# Fitting a minibinder to a bacterial SCO protein

A proline, lodged in a short stretch between two cysteines, was the landmark of this site. The target was an SCO family protein from Gammaproteobacteria, and the binder a 68-residue minibinder.

Target sequence: MKWLMVLLWAAMAASSTAATRTDIGGPFQLTNQNGQRVTERSFGEPALLYFGFMTCPAICPTDLSKMARISRQLQQQQGITVRPVFVTIDPERDTPKKLKAYVNYFASDFVGLTGSAQEIARITDAYHVYYKKVPTGDQPGQYMMDHSTLLFLLDSQGRYLKHFGRGLDEKEIEKQVVAALADAAAGR

Starting binder: QFFLEGFSEEELKKAEEFAKEYMEKYGVKNLAEAIQSFYDRLVEDDDSEETMKKFMVLQPGMFLLELQ

The predicted pose of the binder on its target:
Amino acid sequence: MKWLMVLLWAAMAASSTAATRTDIGGPFQLTNQNGQRVTERSFGEPALLYFGFMTCPAICPTDLSKMARISRQLQQQQGITVRPVFVTIDPERDTPKKLKAYVNYFASDFVGLTGSAQEIARITDAYHVYYKKVPTGDQPGQYMMDHSTLLFLLDSQGRYLKHFGRGLDEKEIEKQVVAALADAAAGR
Amino acid sequence: QFFLEGFSEEELKKAEEFAKEYMEKYGVKNLAEAIQSFYDRLVEDDDSEETMKKFMVLQPGMFLLELQ
Repeated sequence: MKWLMVLLWAAMAASSTAATRTDIGGPFQLTNQNGQRVTERSFGEPALLYFGFMTCPAICPTDLSKMARISRQLQQQQGITVRPVFVTIDPERDTPKKLKAYVNYFASDFVGLTGSAQEIARITDAYHVYYKKVPTGDQPGQYMMDHSTLLFLLDSQGRYLKHFGRGLDEKEIEKQVVAALADAAAGR
Repeated sequence: QFFLEGFSEEELKKAEEFAKEYMEKYGVKNLAEAIQSFYDRLVEDDDSEETMKKFMVLQPGMFLLELQ
């Protein structure tokens, strides 16, 4: 009894000292733009995740264009494949078919993810993504979403590595992505 | 300001003209109504690359009209 409690304590302490590891991220199950069920492991390659919605008046299109450029530059200049991924926070309206048209505008390899309200709530909770509806008029469909605008880097196993805010320079994001992926590959 | 990033002057002029045509055709009055109206029609109007380009330029076009 006392011996097992000591071992459990030591294991917990070791886990809490894992560098840069936080309680951000984790497993998810969602539906992609082609209607297929996917998990964090379905990509088989590093990913950049962004949470937004299609009726976002300006911020999401700008950020998705940035993601597409980063992905293209990493592939062309470094030979590194990093999948751009858009996760909707408005699944009632952002259906797989609509998402397909939306993400393809930014890049042909851009992934769009939707799901049930419960599935979206689980991934947004896991990533600590804040969002809420903000009315823009008197009609039921007249709203925007207030939400986080962070860009999340996952490794090829779907493990969270780090995130970037909107203000970070595109070339600096590329440098940090390369560094984070190299560290992850080395077991650091 | 933010809505205009990444567009040339020629592109903004075309966006403004498109927004004027859109407002007249669908009777929308402001940016939020126009975006919502276009979004709702995506399922009905074929989601081709051309249609999605129009979706992306509607925002700056409406923003320019509201400044006037």

All structures and binding changes came from computed predictions, and none was measured. Each variant was made from, and compared with, the best design so far.

## The binder's second and third helices

The first variant changed valine 43 to isoleucine in the second helix, and lysine 53 to tyrosine and methionine 56 to phenylalanine in the third. Its predicted grip on the target loosened. Neither it nor the starting design could be placed reliably on the target, so contacts offered no explanation. The start was retained.

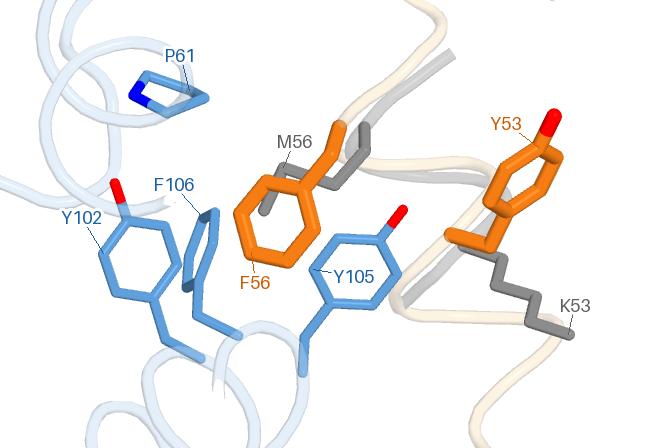
Methionine 56 to phenylalanine and lysine 53 to tyrosine, with old side chains gray, new ones orange, and target Pro61, Tyr102, Tyr105 and Phe106 blue. In every panel, a dashed line is a polar contact in that particular model; the description keeps to bonds found in a majority of the models.

## The binder's loops

With phenylalanine 2 changed to tyrosine in the N-terminal loop, the complex was predicted to be about as stable as before. The added hydroxyl left the binder's placement uncertain, and the replacement was dropped.

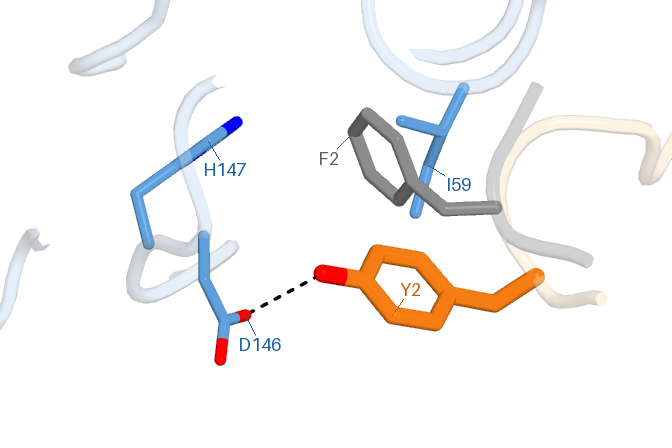
Phenylalanine 2 to tyrosine, with the old binder laid onto the new pose beside target Ile59, Asp146 and His147.

As a result of changing the neighbouring phenylalanine 3 to methionine, modelled affinity was neither gained nor lost. A flexible chain defined the docking no better than the ring had, and Phe3 stayed.

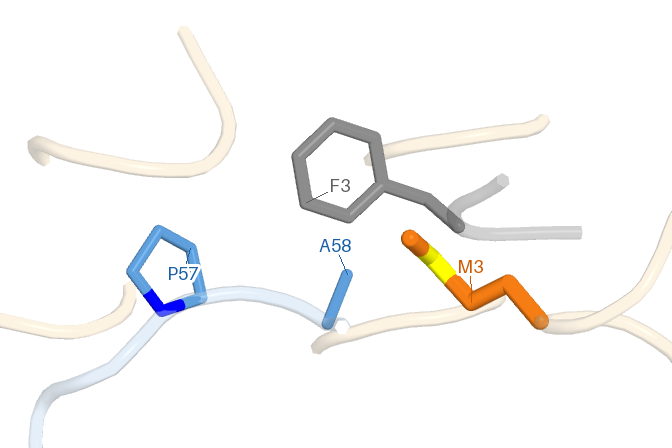
Phenylalanine 3 to methionine, with target Pro57 and Ala58.

The next variant changed aspartate 47 to proline, in the loop joining the second and third helices; predicted binding was enhanced. The binder now had a well-defined position, with Pro47 against the target's helical Lys97 and Lys98. An acid might seem the natural partner for lysines, but their long carbon stems also offer nonpolar surface. Proline may have used that surface while stiffening the loop, and it was carried forward.

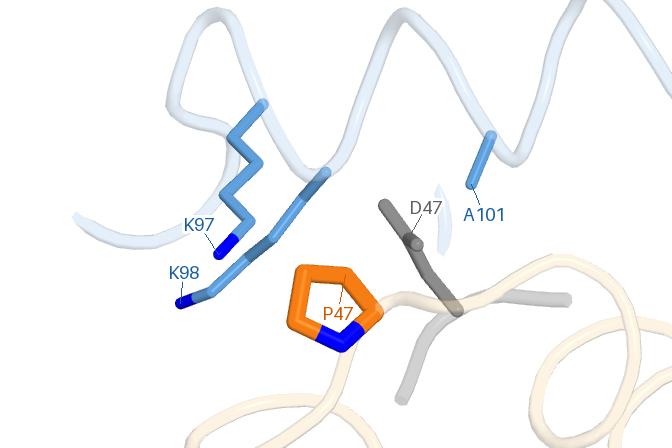
Aspartate 47 to proline, with target Lys97, Lys98 and Ala101.

## The helical face

Changing phenylalanine 55 to tyrosine, in the third helix, loosened the predicted grip greatly. Phe55 had rested on target Met54, whereas the variant had no dependable placement and was discarded. The hydroxyl may have been costly to bury beside a nonpolar side chain.

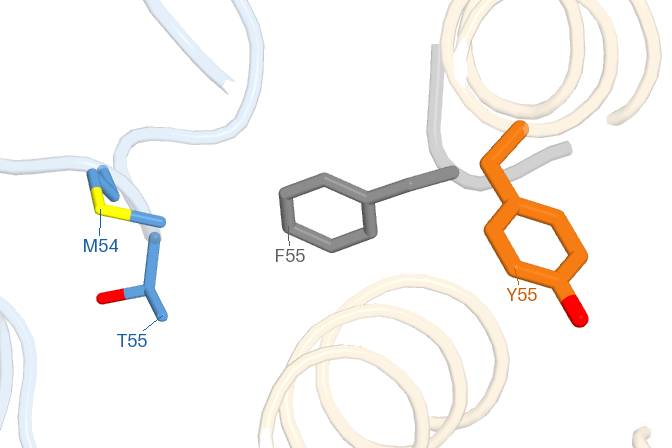
Phenylalanine 55 to tyrosine, with target Met54 and Thr55.

When the helices took isoleucine 35 to leucine, glutamate 44 to alanine, methionine 56 to leucine and leucine 67 to lysine, the modelled complex became far less stable. Ile35 had lain against target Thr55 and Pro57, Glu44 had formed a salt bridge with target Lys98, and Met56 had nestled among target Pro61, Tyr102, Tyr105 and Phe106. Leu67 had no regular partner. The docking became uncertain, plausibly through lost charge pairing and altered packing, but no single replacement could be blamed. None was kept.

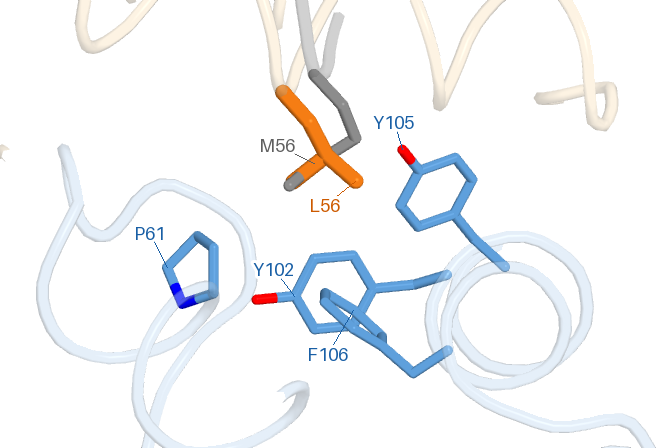
Methionine 56 to leucine, with target Pro61, Tyr102, Tyr105 and Phe106.

## The N-terminal loop and the helices

As a result of changing glutamate 5 to aspartate, predicted affinity was lost. Glu5, in the N-terminal loop, had only grazed target Arg69, yet with the shorter acid the binder lacked a clear position. So faint a contact hardly explained the result. The variant was set aside.

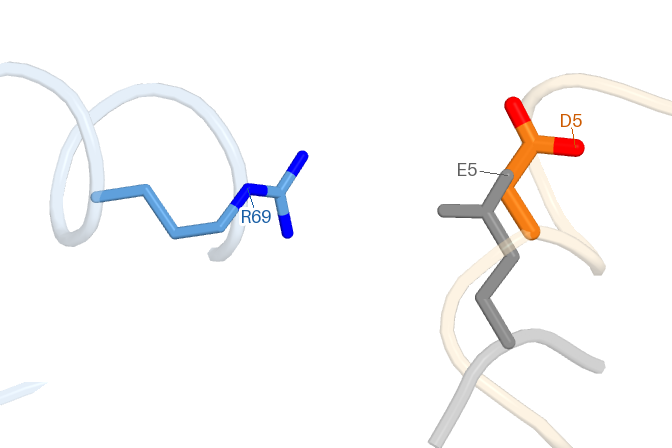
Glutamate 5 to aspartate, with target Arg69.

Another variant combined phenylalanine 2 to alanine, glutamate 5 to aspartate and glutamine 59 to isoleucine; computed binding was diminished. Phe2 had leaned on target Thr62, and Gln59, in the third helix, on target Pro57. No trustworthy arrangement emerged, and the set was dropped. Since Asp5 alone had been unfavourable, this said little about its companions.

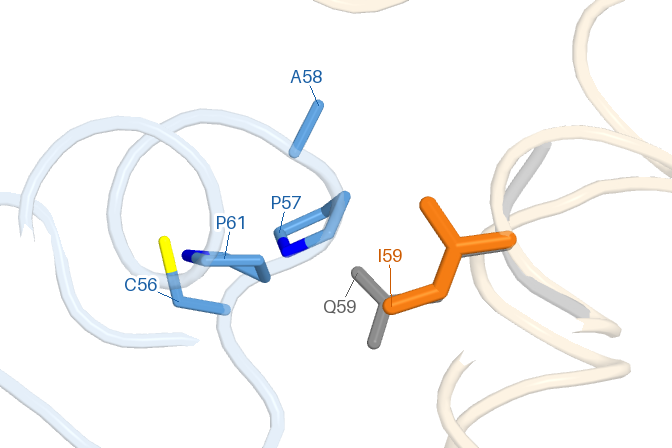
Glutamine 59 to isoleucine, with target Cys56, Pro57, Ala58 and Pro61.

Phenylalanine 2 to alanine and glutamate 5 to aspartate were then joined by alanine 32 to valine and glutamate 44 to aspartate, both in the second helix. The predicted grip tightened. Val32 settled against target Met144, which alanine had scarcely reached. Ala2 only brushed target Thr62, Asp5 had no lasting partner, and Asp44 gave up the salt bridge to target Lys98. Elsewhere, binder Tyr39 met target Lys98, while binder Phe55 eased off target Met54.

The new packing may have outweighed the losses, although valine was never tested alone. All four replacements went forward.

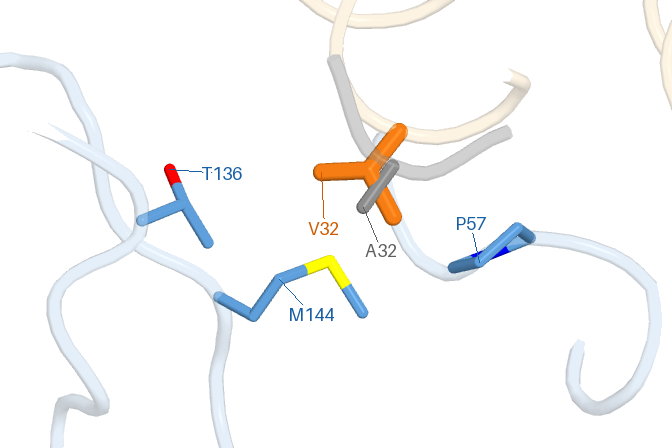
Alanine 32 to valine, with target Pro57, Thr136 and Met144.

## Around the target's Pro57

With isoleucine 35 changed to valine in the second helix, the complex was predicted to be more stable. Both side chains lay against target Thr55 and Pro57, so the contacts did not explain the gain. Valine, one carbon smaller, perhaps fitted this loop more easily, and it was kept.

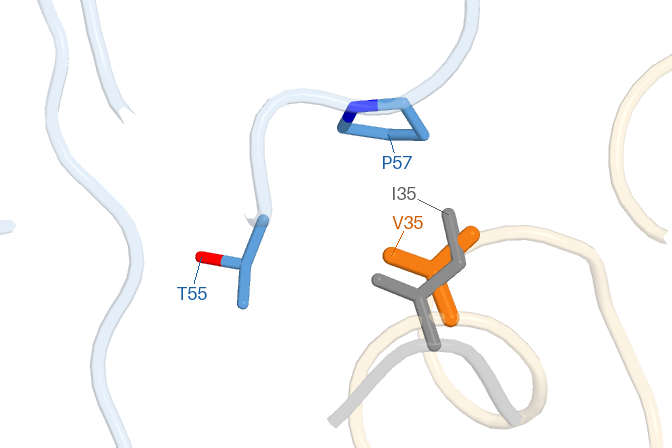
Isoleucine 35 to valine, with target Thr55 and Pro57.

As a result of changing leucine 31 to serine, one helical turn away, much predicted affinity was lost. Leucine had covered target Pro57, which serine hardly reached, and binder Val32 also parted from target Met144. The proline ring apparently needed more nonpolar cover than a small polar residue could supply. Leu31 stayed.

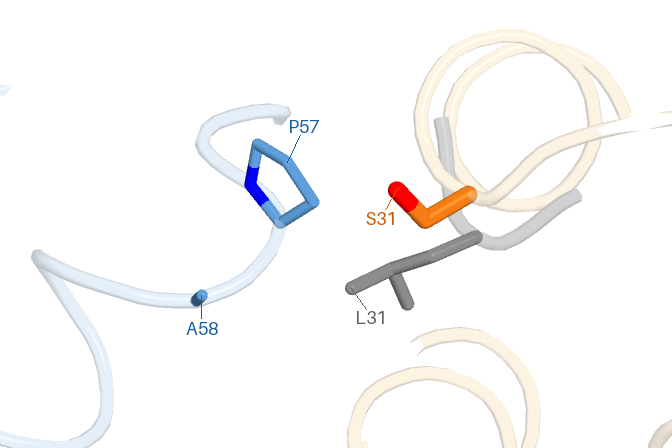
Leucine 31 to serine, with target Pro57 and Ala58.

## The target's Pro61 helix and the adjoining loop

One variant brought together glycine 6 to asparagine in the N-terminal loop, and glutamine 59 to isoleucine and proline 60 to alanine in the third helix; modelled binding was enhanced. Asn6 formed a hydrogen bond to target Ser65, where glycine had made no steady contact. Ile59 traded glutamine's hydrogen bond to the backbone of target Ala58 for nonpolar contact with target Pro61. Position 60 remained free of the target, though removing proline may have steadied the helix.

The binder's Ala2 also gained a backbone hydrogen bond to target Arg69, and its Phe3 moved from target Ala58 onto Pro61 and Thr62. Packing was lost between binder Val32 and target Met144, and between binder Pro47 and target Ala101. Credit could not be divided, and all three replacements were retained.

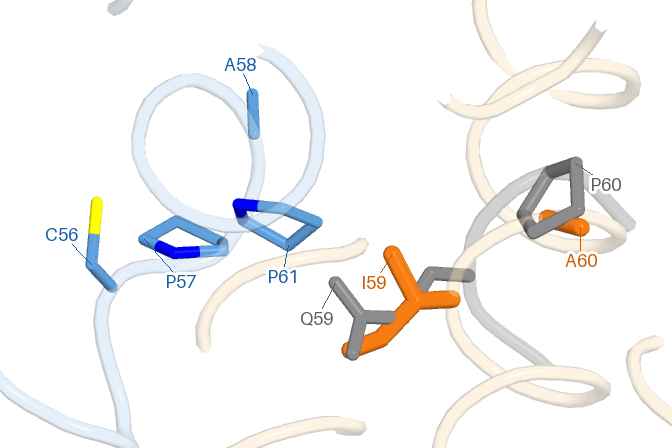
Glutamine 59 to isoleucine and proline 60 to alanine, with target Cys56, Pro57, Ala58 and Pro61.

Changing glutamine 1 to asparagine, at the binder's tip, tightened the predicted grip. Glutamine had merely skimmed target Thr62, whereas asparagine formed a hydrogen bond with it. The shorter chain probably positioned its amide better, and Asn1 joined the best design so far.

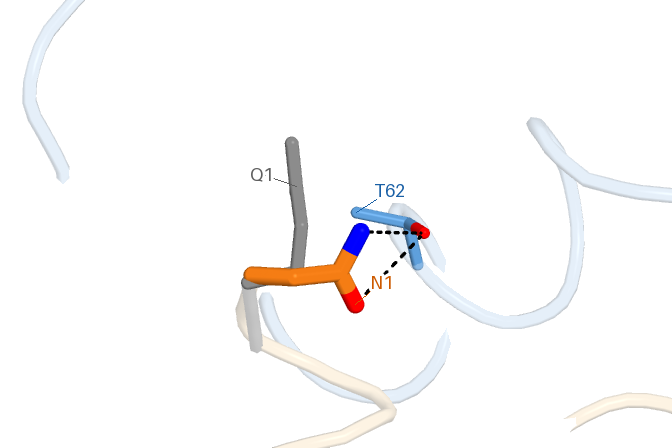
Glutamine 1 to asparagine, with target Thr62.

When the helices took leucine 31 to phenylalanine, valine 35 to isoleucine, phenylalanine 55 to glutamate and isoleucine 59 to tyrosine, the computed complex became far less stable. Phe31 still lay on target Pro57 and Ala58, and Ile35 on target Thr55 and Pro57. Glu55 lost the ring's faint touch on target Met54. Tyr59 kept target Pro61 and added a hydrogen bond to the backbone of target Met54, while binder Asp45 gained packing and a hydrogen bond with target Thr95.

These contacts did not account for so large a loss. Ile35 undid an earlier gain, and crowding or the new charge may have contributed. The set was discarded.

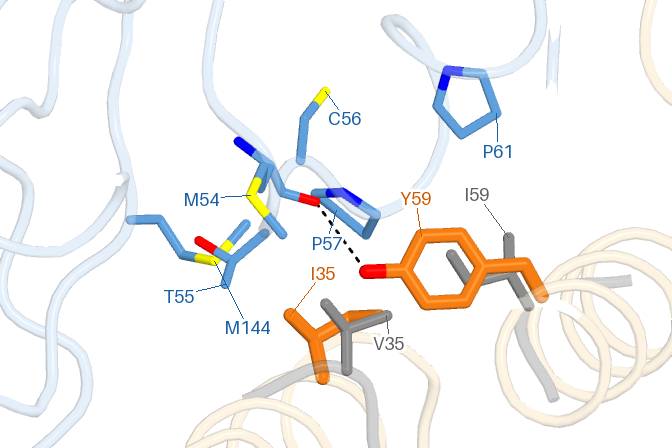
Isoleucine 59 to tyrosine and valine 35 to isoleucine, with target Met54, Thr55, Pro57 and Pro61.

As a result of changing phenylalanine 63 to methionine in the third helix, predicted affinity was gained. Both residues rested on target Ala58, so the contacts gave no clear reason. Flexible methionine may have followed this loop's contour better than a rigid ring, and it was kept.

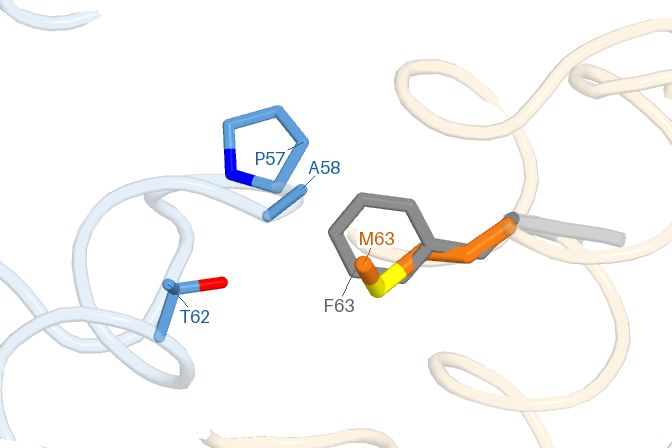
Phenylalanine 63 to methionine, with target Pro57, Ala58 and Thr62.

## The whole interface

That variant was the best overall, with a confidently modelled interface and far better predicted binding than the start.

Final binder: NAFLDNFSEEELKKAEEFAKEYMEKYGVKNLVEAVQSFYDRLVDDDPSEETMKKFMVLIAGMMLLELQ

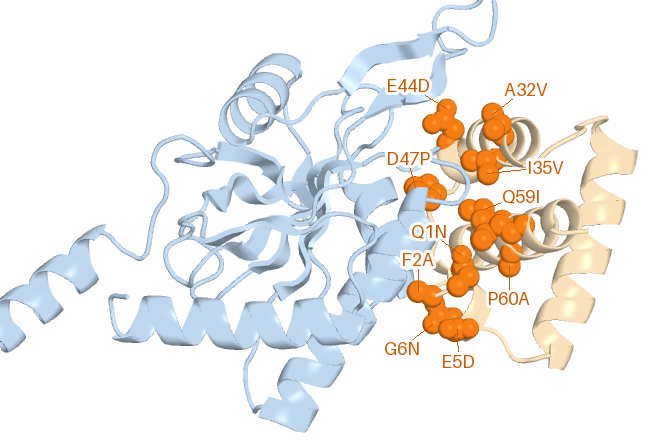
The final complex, with the target pale blue, the binder pale orange, and side chains that differ from the start as orange spheres.

The predictions favoured moderately sized nonpolar side chains along the target's Thr55 to Pro61 stretch, supplied by binder Leu31, Val35, Ile59 and Met63, with Val32 on target Met144. Binder Phe3, Met52 and Met56 covered the target's aromatic patch of Tyr102, Tyr105 and Phe106. Around target Lys98, the favoured design placed a rigid Pro47, a nonpolar Val43 and an aromatic Tyr39, which also hydrogen-bonded to target Asp94 and the backbone of Arg93.

Short polar side chains suited the edges. Binder Asn1 and Asn6 bonded to target Thr62 and Ser65, and in the final model Asp5 and Asp44 formed salt bridges with target Arg69 and Lys98. Only Pro47, Val35, Asn1 and Met63 were isolated as individual gains.

The predictions argued against serine at binder position 31, tyrosine at 55, and the combination of bulkier residues at 31, 35 and 59 with an acid at 55. Around the target's proline loop, they appeared to favour snug nonpolar cover over extra bulk or additional hydrogen bonds.